The target was a STAS/SEC14 domain-containing protein from Alteromonadaceae. Its binding site combined loops offering backbone hydrogen bonds with a hydrophobic patch on a helix.

Target sequence: MQETAHGNFSIEVDGRLLINRYSEGFNIVGINALTSALLDAAKSLDKWVLLQLPEPSAGLTNDAIPVMLHAYNQLQKAGCVAVGLHDNSLFVRAGYTHKGITVTLPFLIDKEESKLRSWLMARLDD

Starting 67-residue minibinder: MDYEKRVKELLEEFKRLKEEGDSPEDLRKVGDAIVEVFGKISAEEWNKVFKKYRDALKDLIEELDKQ

Predicted starting complex, target first:
Amino acid sequence: MQETAHGNFSIEVDGRLLINRYSEGFNIVGINALTSALLDAAKSLDKWVLLQLPEPSAGLTNDAIPVMLHAYNQLQKAGCVAVGLHDNSLFVRAGYTHKGITVTLPFLIDKEESKLRSWLMARLDD
Amino acid sequence: MDYEKRVKELLEEFKRLKEEGDSPEDLRKVGDAIVEVFGKISAEEWNKVFKKYRDALKDLIEELDKQ
């Protein structure tokens, strides 16, 4: 209640593909805002995939990391079957590879956006 | 602790190690230390520190990606 949301994001819907661009540091309130926006954007979709495109400034404060892990579980329950994450931020890379982040849904991190898109579309066909 | 000063010191160390041709492992350790600092500060401070050292941080990211 007393903290404002930090972190900038946008969401684009392209059929069953959601594209989330984001930048700067996210706090807990910011992750909750992002999660709510994703769930709202996908509310009419029974099966969808997520492409996340961080800018180099993007990342999560240490206390926001477990909140984001929970958010992926919420997305999965809401029909998300895979997440592709563009490897474009040192802070995001470290959070998902070093800090013991374990995501239960199919998750791919790659430097090439085109590979992420192809992989995500294949998950929709399965 | 003055986290902004710590980031500045780490960026200076990264530059020195790169210029001396030190191992990729040592460069990665400095990158890891910078990530640790950013995770401990508030999101408000994150934006201020990144903005102040944007060019140096981007250069560090690019160098680490070359490995």

All structures were computed, and every outcome reflects a prediction about the interface, not a measured affinity. Each variant was built on and compared with the best design so far, called the template, and its swaps were carried forward only where stated.

## Variant 1: F38I/D65Y

Binder Phe38, in helix 2, rested against target Phe91, while Asp65, in helix 3, formed salt bridges with target Arg93 and Lys111. As for F38I/D65Y, the binder ended up with far worse predicted binding. Ile38 still met Phe91, and Tyr65 traded the salt bridges for contacts with target Asp87 through Leu90 and Lys111. Binder Val35 and Phe50 lost some packing, suggesting a shifted fit.

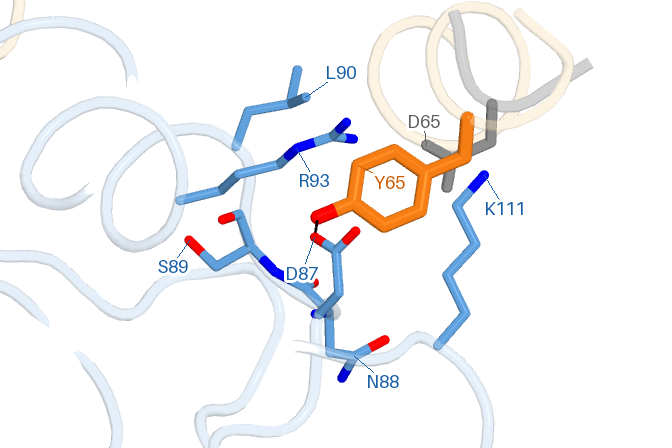
D65Y, with the old side chain gray, the new one orange, and target residues including Asp87, Arg93 and Lys111 blue. The close-ups each come from a single predicted structure, whose polar contacts are dashed; the discussion ignores those that don't recur across predictions.

## Variant 2: F38Y/D65E

These swaps added a hydroxyl to the ring against target Phe91 and lengthened the acid paired with target Arg93 and Lys111. Against the template, F38Y/D65E was at a large disadvantage in predicted binding. Those contacts survived, but Glu65 lay near target Asp87, and binder Trp46 lost target Thr61. Charge repulsion or a poorly accommodated hydroxyl may have been responsible.

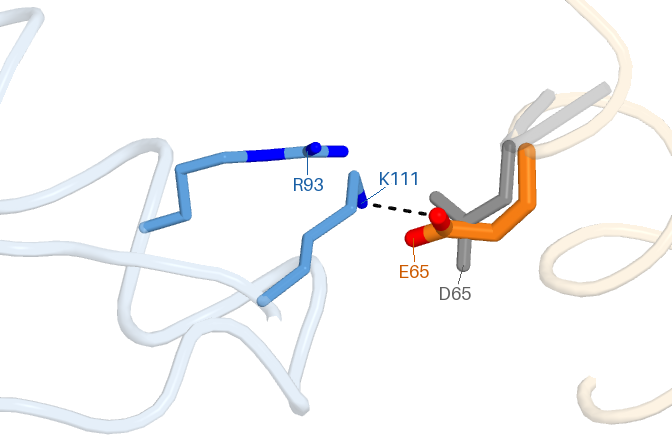
D65E with target Arg93 and Lys111.

## Variant 3: W46Y

Binder Trp46, in helix 3, lay against target Gly25, Gly59, Leu60, Thr61 and Phe91 and hydrogen-bonded to the Ser57 backbone. Once W46Y was introduced, modelled binding became weaker. Tyr46 kept that bond and added one to the Gly59 backbone, but lost Leu60 and Thr61. Its shape may have suited these loops less well despite the extra bond.

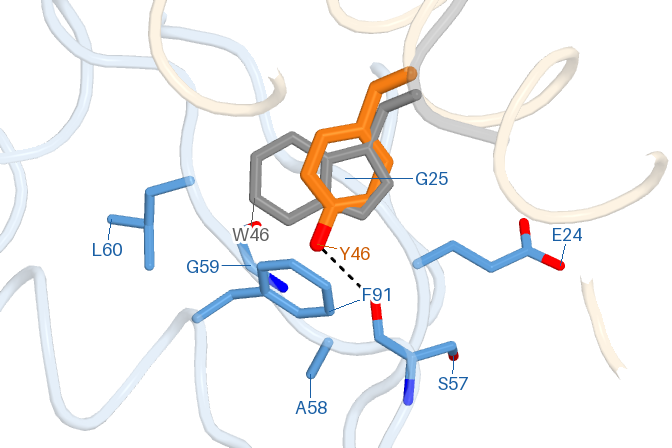
W46Y with target Gly25, Ser57, Gly59 and Phe91.

## Variant 4: K58L/D65K

In binder helix 3, Lys58 had no steady partner, and Asp65 paired with target Arg93 and Lys111. With K58L/D65K, the binder ended up binding better in the prediction and became the template. Leu58 reached target Pro56, while Lys65 hydrogen-bonded to target Asn88 and, through its backbone, to Lys111. The salt bridges were apparently dispensable, though either the added nonpolar contact or the new bonds could explain the gain.

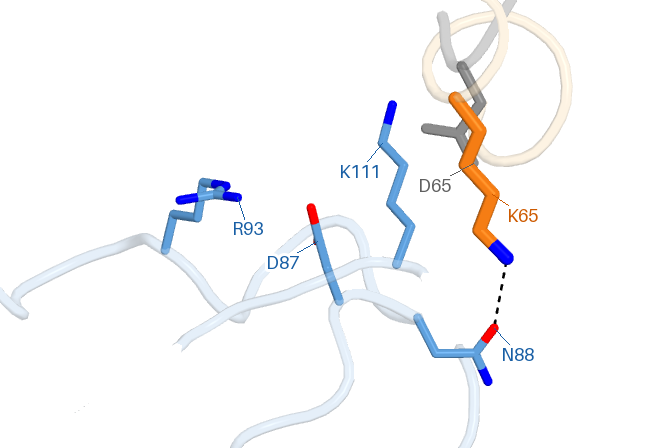
D65K with target Asp87, Asn88, Arg93 and Lys111.

## Variant 5: A43V/F50Y

In binder helix 3, Ala43 touched target His6 and Asn27, and Phe50 lay against target Pro56, Ser57 and Phe91. Comparing A43V/F50Y with the template, predicted binding strongly favored the template. Val43 added target Gly25, and Tyr50 kept the same partners. The contacts did not explain the drop, although crowding by valine or burial of the hydroxyl was possible.

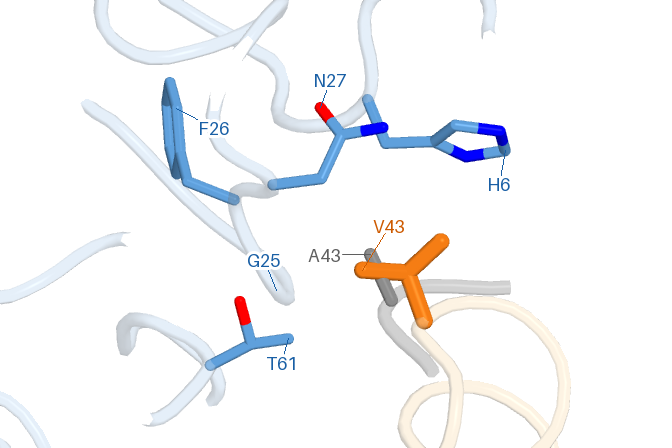
A43V with target His6, Gly25 and Asn27.

## Variant 6: I41R

Binder Ile41, in the loop between helices 2 and 3, only grazed target Thr61. Once I41R was introduced, the design became a far weaker binder in the model. Arg41 was equally peripheral, but contacts shifted elsewhere: binder Trp46, Asn47 and Leu60 lost their packing with target Thr61, Glu24 and Leu90, respectively. A charge in this loop may have disturbed how the helices sat.

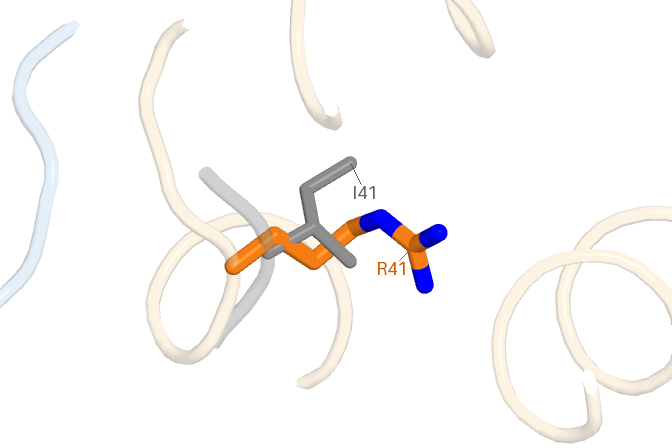
I41R, with no target residue close enough to be drawn.

## Variant 7: F50M/L60K

Binder Phe50 contacted target Pro56, Ser57 and Phe91, and binder Leu60, further along helix 3, touched target Leu90. As for F50M/L60K, predicted binding ended up far worse. Met50 lost Pro56, and Lys60 had no lasting contact. A new salt bridge from binder Arg54 to target Glu24 apparently could not offset the reduced hydrophobic packing.

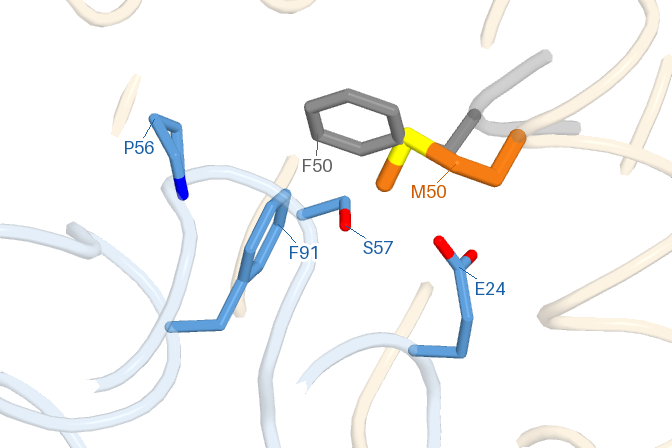
F50M with target Glu24, Pro56, Ser57 and Phe91.

## Variant 8: I61M

Binder Ile61, in helix 3, leaned on target Leu90. Between I61M and the template, the predicted binding advantage went to the variant, which was carried forward. Met61 kept Leu90 and also reached target Pro56 and Phe91, although binder Leu60 lost its contact. The longer, unbranched side chain probably spanned the hydrophobic patch more easily.

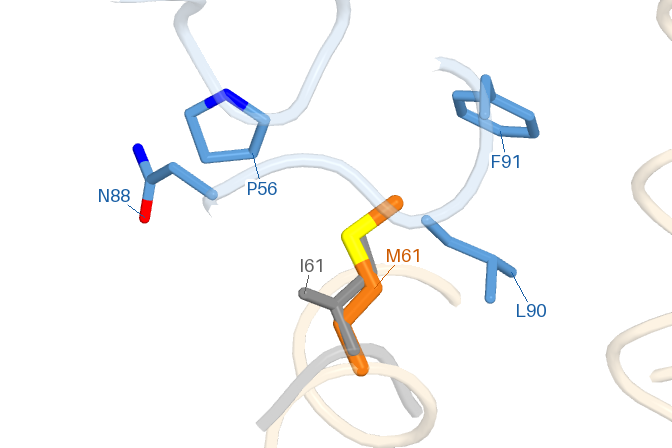
I61M with target Pro56, Leu90 and Phe91.

## Variant 9: G39M/E44D/M61S

Binder Gly39, in helix 2, shared a backbone hydrogen bond with target Asn62. In helix 3, Glu44 touched target His6, and Met61 spanned target Pro56, Leu90 and Phe91. Once G39M/E44D/M61S was introduced, computed binding became far weaker. Met39 met target Asn62 and Ile65 without the backbone bond, Asp44 scarcely reached His6, and Ser61 retained only Leu90. Any of these losses could have contributed.

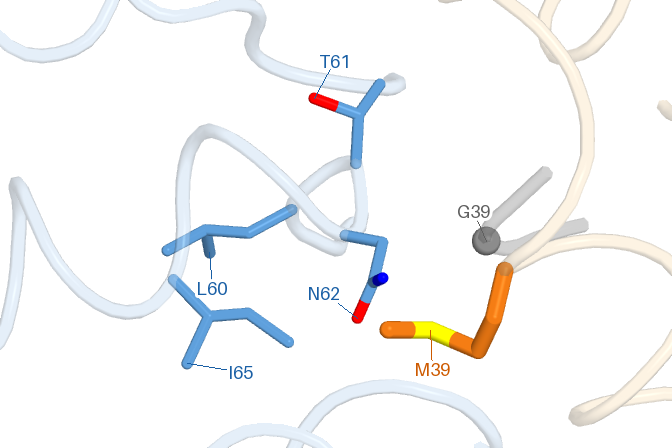
G39M with target Asn62 and Ile65.

## Variant 10: V35A/W46H/D55P

Binder Val35, in helix 2, touched target Leu90 and Phe91, Trp46 lay against the target loops and Phe91, and Asp55, in helix 3, had no steady partner. With V35A/W46H/D55P, predicted binding ended up better, and this variant became the template.

Ala35 kept only Leu90. His46 retained target Gly25, Gly59, Phe91 and the Ser57 backbone bond but lost Leu60 and Thr61, while Pro55 stayed off the target. Binder Ala43 gained target Gly25, so smaller side chains may have allowed closer seating, but no single swap could be credited.

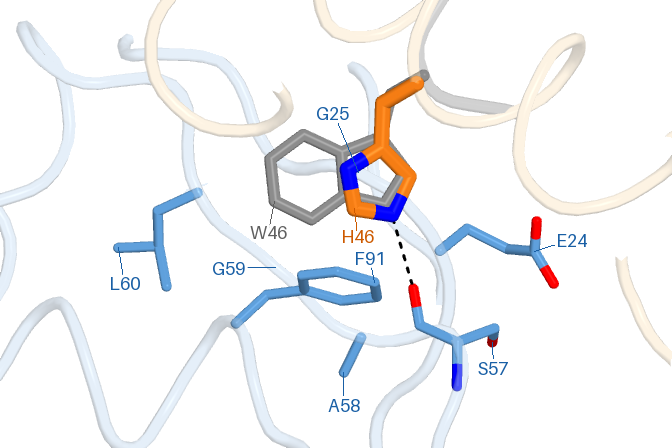
W46H with target Gly25, Ser57, Gly59 and Phe91.

## Variant 11: K40N/I41M/E44S

Around the binder's turn between helices 2 and 3, Lys40 and Ile41 brushed target Asn62 and Thr61, respectively, and Glu44 rested on target His6. K40N/I41M/E44S versus the template was roughly a tie in predicted binding. Asn40 hydrogen-bonded to Asn62, Met41 remained marginal, and Ser44 nearly lost His6. The gain and loss may have cancelled.

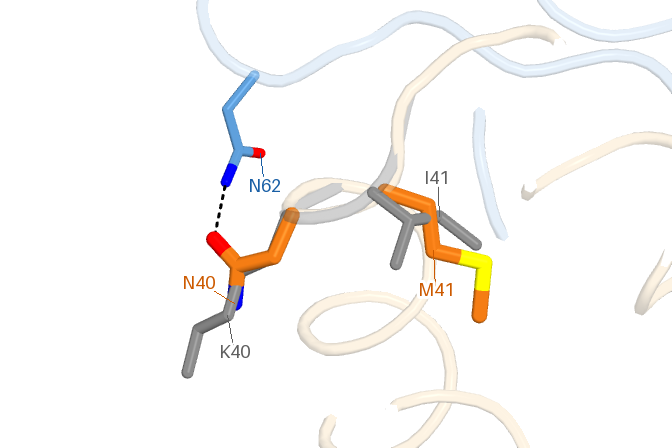
K40N/I41M with target Asn62.

## Variant 12: F38W/F50N

Binder Phe38 and Phe50 both contacted target Phe91, and Phe50 also covered target Pro56 and Ser57. Once F38W/F50N was introduced, the design became a far weaker predicted binder. The model could not place it reliably, leaving the new contacts unknown. Enlarging one ring and replacing the other with a small polar group plausibly spoiled the fit around Phe91.

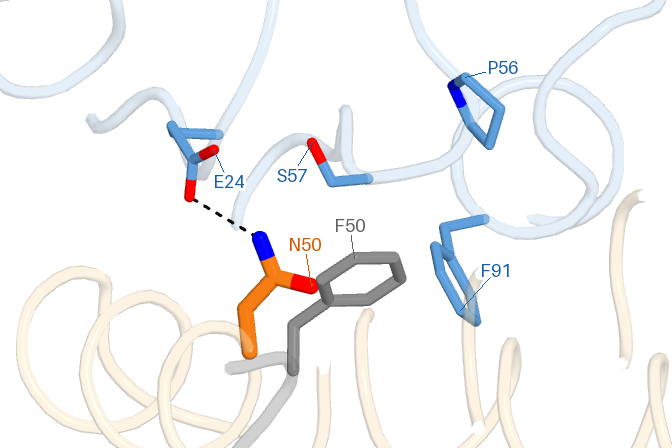
F50N with target Pro56, Ser57 and Phe91.

## Variant 13: E19K/I34V

Binder Glu19, in helix 1, made no stable target contact, and Ile34, in helix 2, touched target Leu90. As for E19K/I34V, the binder was predicted to bind about as well as before. Lys19 stayed out of the interface and Val34 still reached Leu90, which probably explained the tolerance.

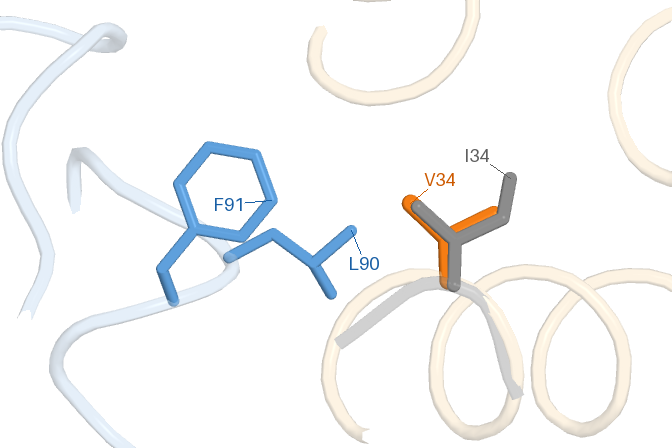
I34V with target Leu90 and Phe91.

## Variant 14: G39I/H46Y/N47D

Binder Gly39 hydrogen-bonded to target Asn62, while His46 and Asn47 bonded to the backbones of target Ser57 and Gly25, respectively. Against G39I/H46Y/N47D, the template held a large advantage in modelled binding. Ile39 added packing but kept only the backbone-to-backbone bond with Asn62. Tyr46 gained bonds to the target backbone, Asp47 sat near target Glu24, and binder Ala43 lost Gly25. Crowding and charge repulsion may have outweighed the additions.

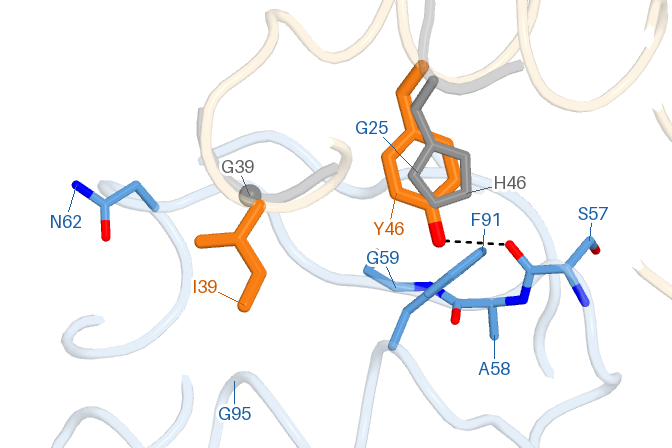
G39I/H46Y with target Gly25, Ser57, Gly59 and Asn62.

## Variant 15: D22A/R28Q

Binder Asp22, in a loop, had no regular target partner, and Arg28, in helix 2, skimmed target Leu90. Once D22A/R28Q was introduced, predicted binding became neither appreciably tighter nor weaker. Ala22 and Gln28 were similarly uninvolved, suggesting that neither charge mattered much to the interface.

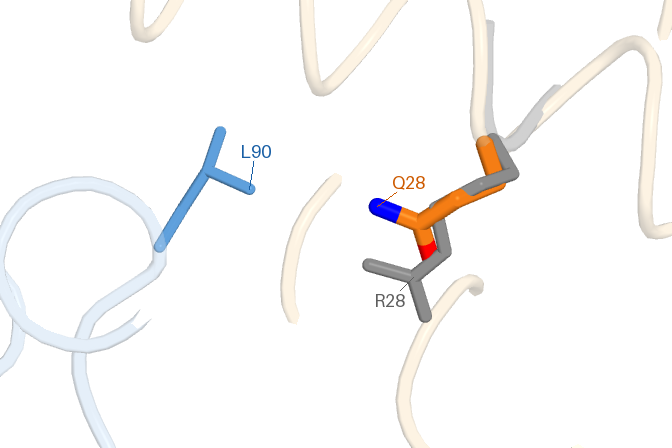
R28Q with target Leu90.

## Variant 16: A35G/F38I

Binder Ala35 and Phe38 sat against target Leu90 and Phe91, respectively. With A35G/F38I, the binder ended up binding worse in the model. Gly35 lost Leu90, Ile38 kept Phe91, and binder Gly39 lost a hydrogen bond to target Asn62. Flexible glycine or branched isoleucine may have unsettled this stretch of helix 2.

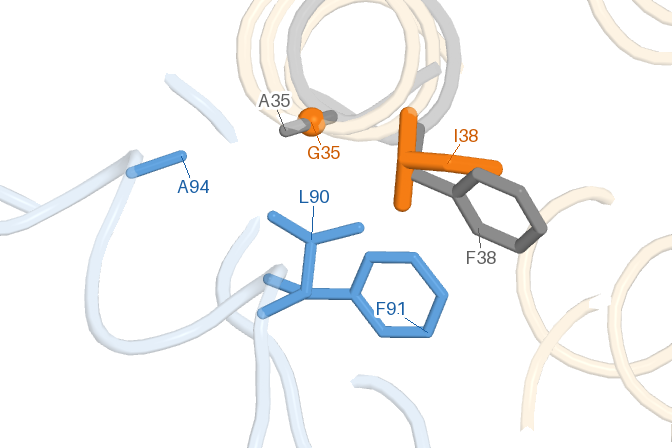
A35G/F38I with target Leu90, Phe91 and Ala94.

## Variant 17: R28L/G31N/K65Y

Arg28 and Gly31, in binder helix 2, lightly touched target Leu90, while binder Lys65 hydrogen-bonded to target Asn88. Between R28L/G31N/K65Y and the template, predicted binding favored the template. Leu28 grazed target Arg93, Asn31 settled against Leu90, and Tyr65 bonded to target Asp87 instead of Asn88. Binder Ala35 lost Leu90 and Met61 lost target Phe91, suggesting that new peripheral contacts came at the expense of central packing.

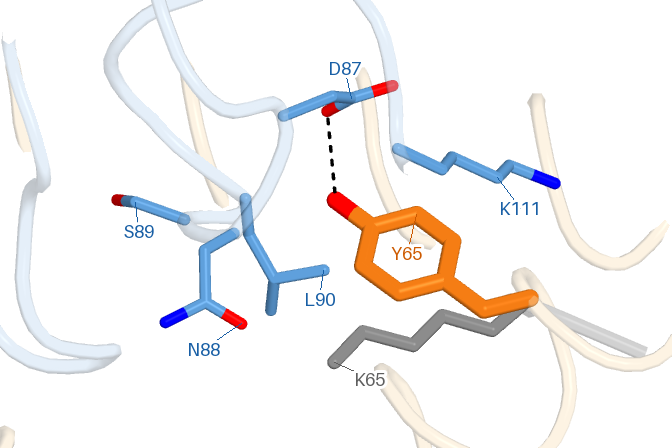
K65Y with target Asp87, Asn88 and Lys111.

## Variant 18: H46Q/L58D/M61I

Binder His46 contacted target Gly25, Ser57, Gly59 and Phe91. Binder Leu58 and Met61 shared target Pro56, with Met61 also covering Leu90 and Phe91. Once H46Q/L58D/M61I was introduced, expected binding became weaker. Gln46 made only a hydrogen bond to the backbone of target Leu60, Asp58 hardly reached Pro56, and Ile61 lost Phe91. Thinner packing along helix 3 was the likely cause.

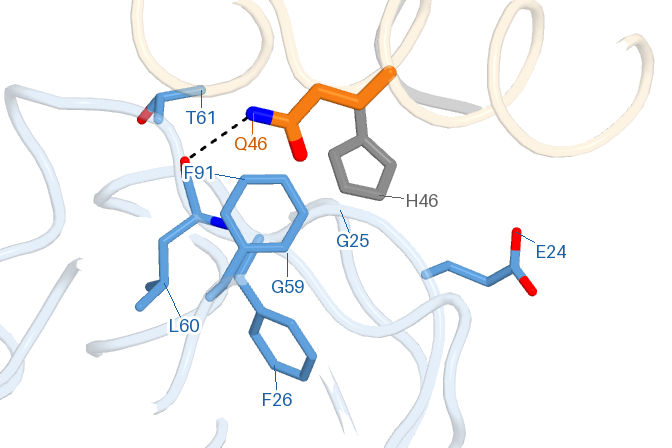
H46Q with target Gly25, Gly59, Leu60 and Phe91.

## Variant 19: S42T/N47E/M61Q

Binder loop residue Ser42 brushed target Thr61, Asn47 bonded to the target Gly25 backbone, and Met61 covered target Pro56, Leu90 and Phe91. As for S42T/N47E/M61Q, predicted binding ended up about the same. Thr42 remained marginal, and Glu47 lost the bond and lay near the like-charged target Glu24. Gln61 stayed against Leu90 and hydrogen-bonded to the Pro56 and Leu90 backbones, perhaps offsetting the losses.

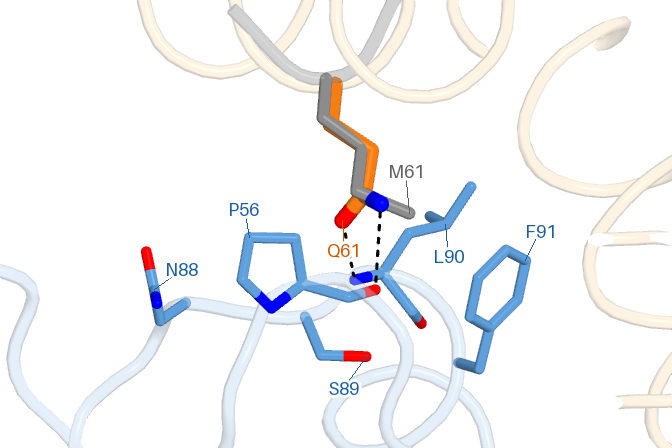
M61Q with target Pro56, Leu90 and Phe91.

## Final design

Variant 10 was the best design overall. It carried V35A/W46H/D55P/K58L/I61M/D65K and was predicted to bind far better than the starting design, with a confidently modelled interface.

Final sequence: MDYEKRVKELLEEFKRLKEEGDSPEDLRKVGDAIAEVFGKISAEEHNKVFKKYRPALLDLMEELKKQ

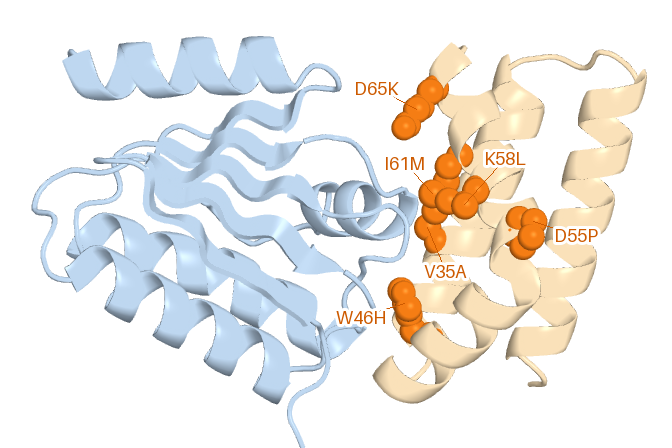
The final complex, with the target pale blue, the binder pale orange, and side chains that differ from the start as orange spheres.

## What the predictions favored

The predictions favored nonpolar coverage of target Pro56, Leu90 and Phe91. The binder supplied this with Phe38, Phe50, Leu58 and Met61, supported by Ile34 and Ala35. Position 61 suited a long, unbranched side chain: methionine gave the only gain traced to a single swap, and glutamine was tolerated alongside other swaps.

Around that patch, the favored design used Gly39 to hydrogen-bond to target Asn62, a small Ala43 against target His6 and Gly25, a compact His46 ring bonded to the target Ser57 backbone, and Lys65 bonded to target Asn88. Binder positions 19, 22, 28, 40, 42, 44 and 47 each accepted at least one swap in a variant with little net change.

The clearest swaps to avoid were I41R and W46Y, each disfavored on its own. Every variant that replaced binder Phe38, Gly39 or Phe50, or placed tyrosine at position 65, also had poorer predicted binding, though always with other swaps present. Extra hydrogen bonds or salt bridges did not reliably help, and the predictions appeared to favor a close overall fit more than added contacts.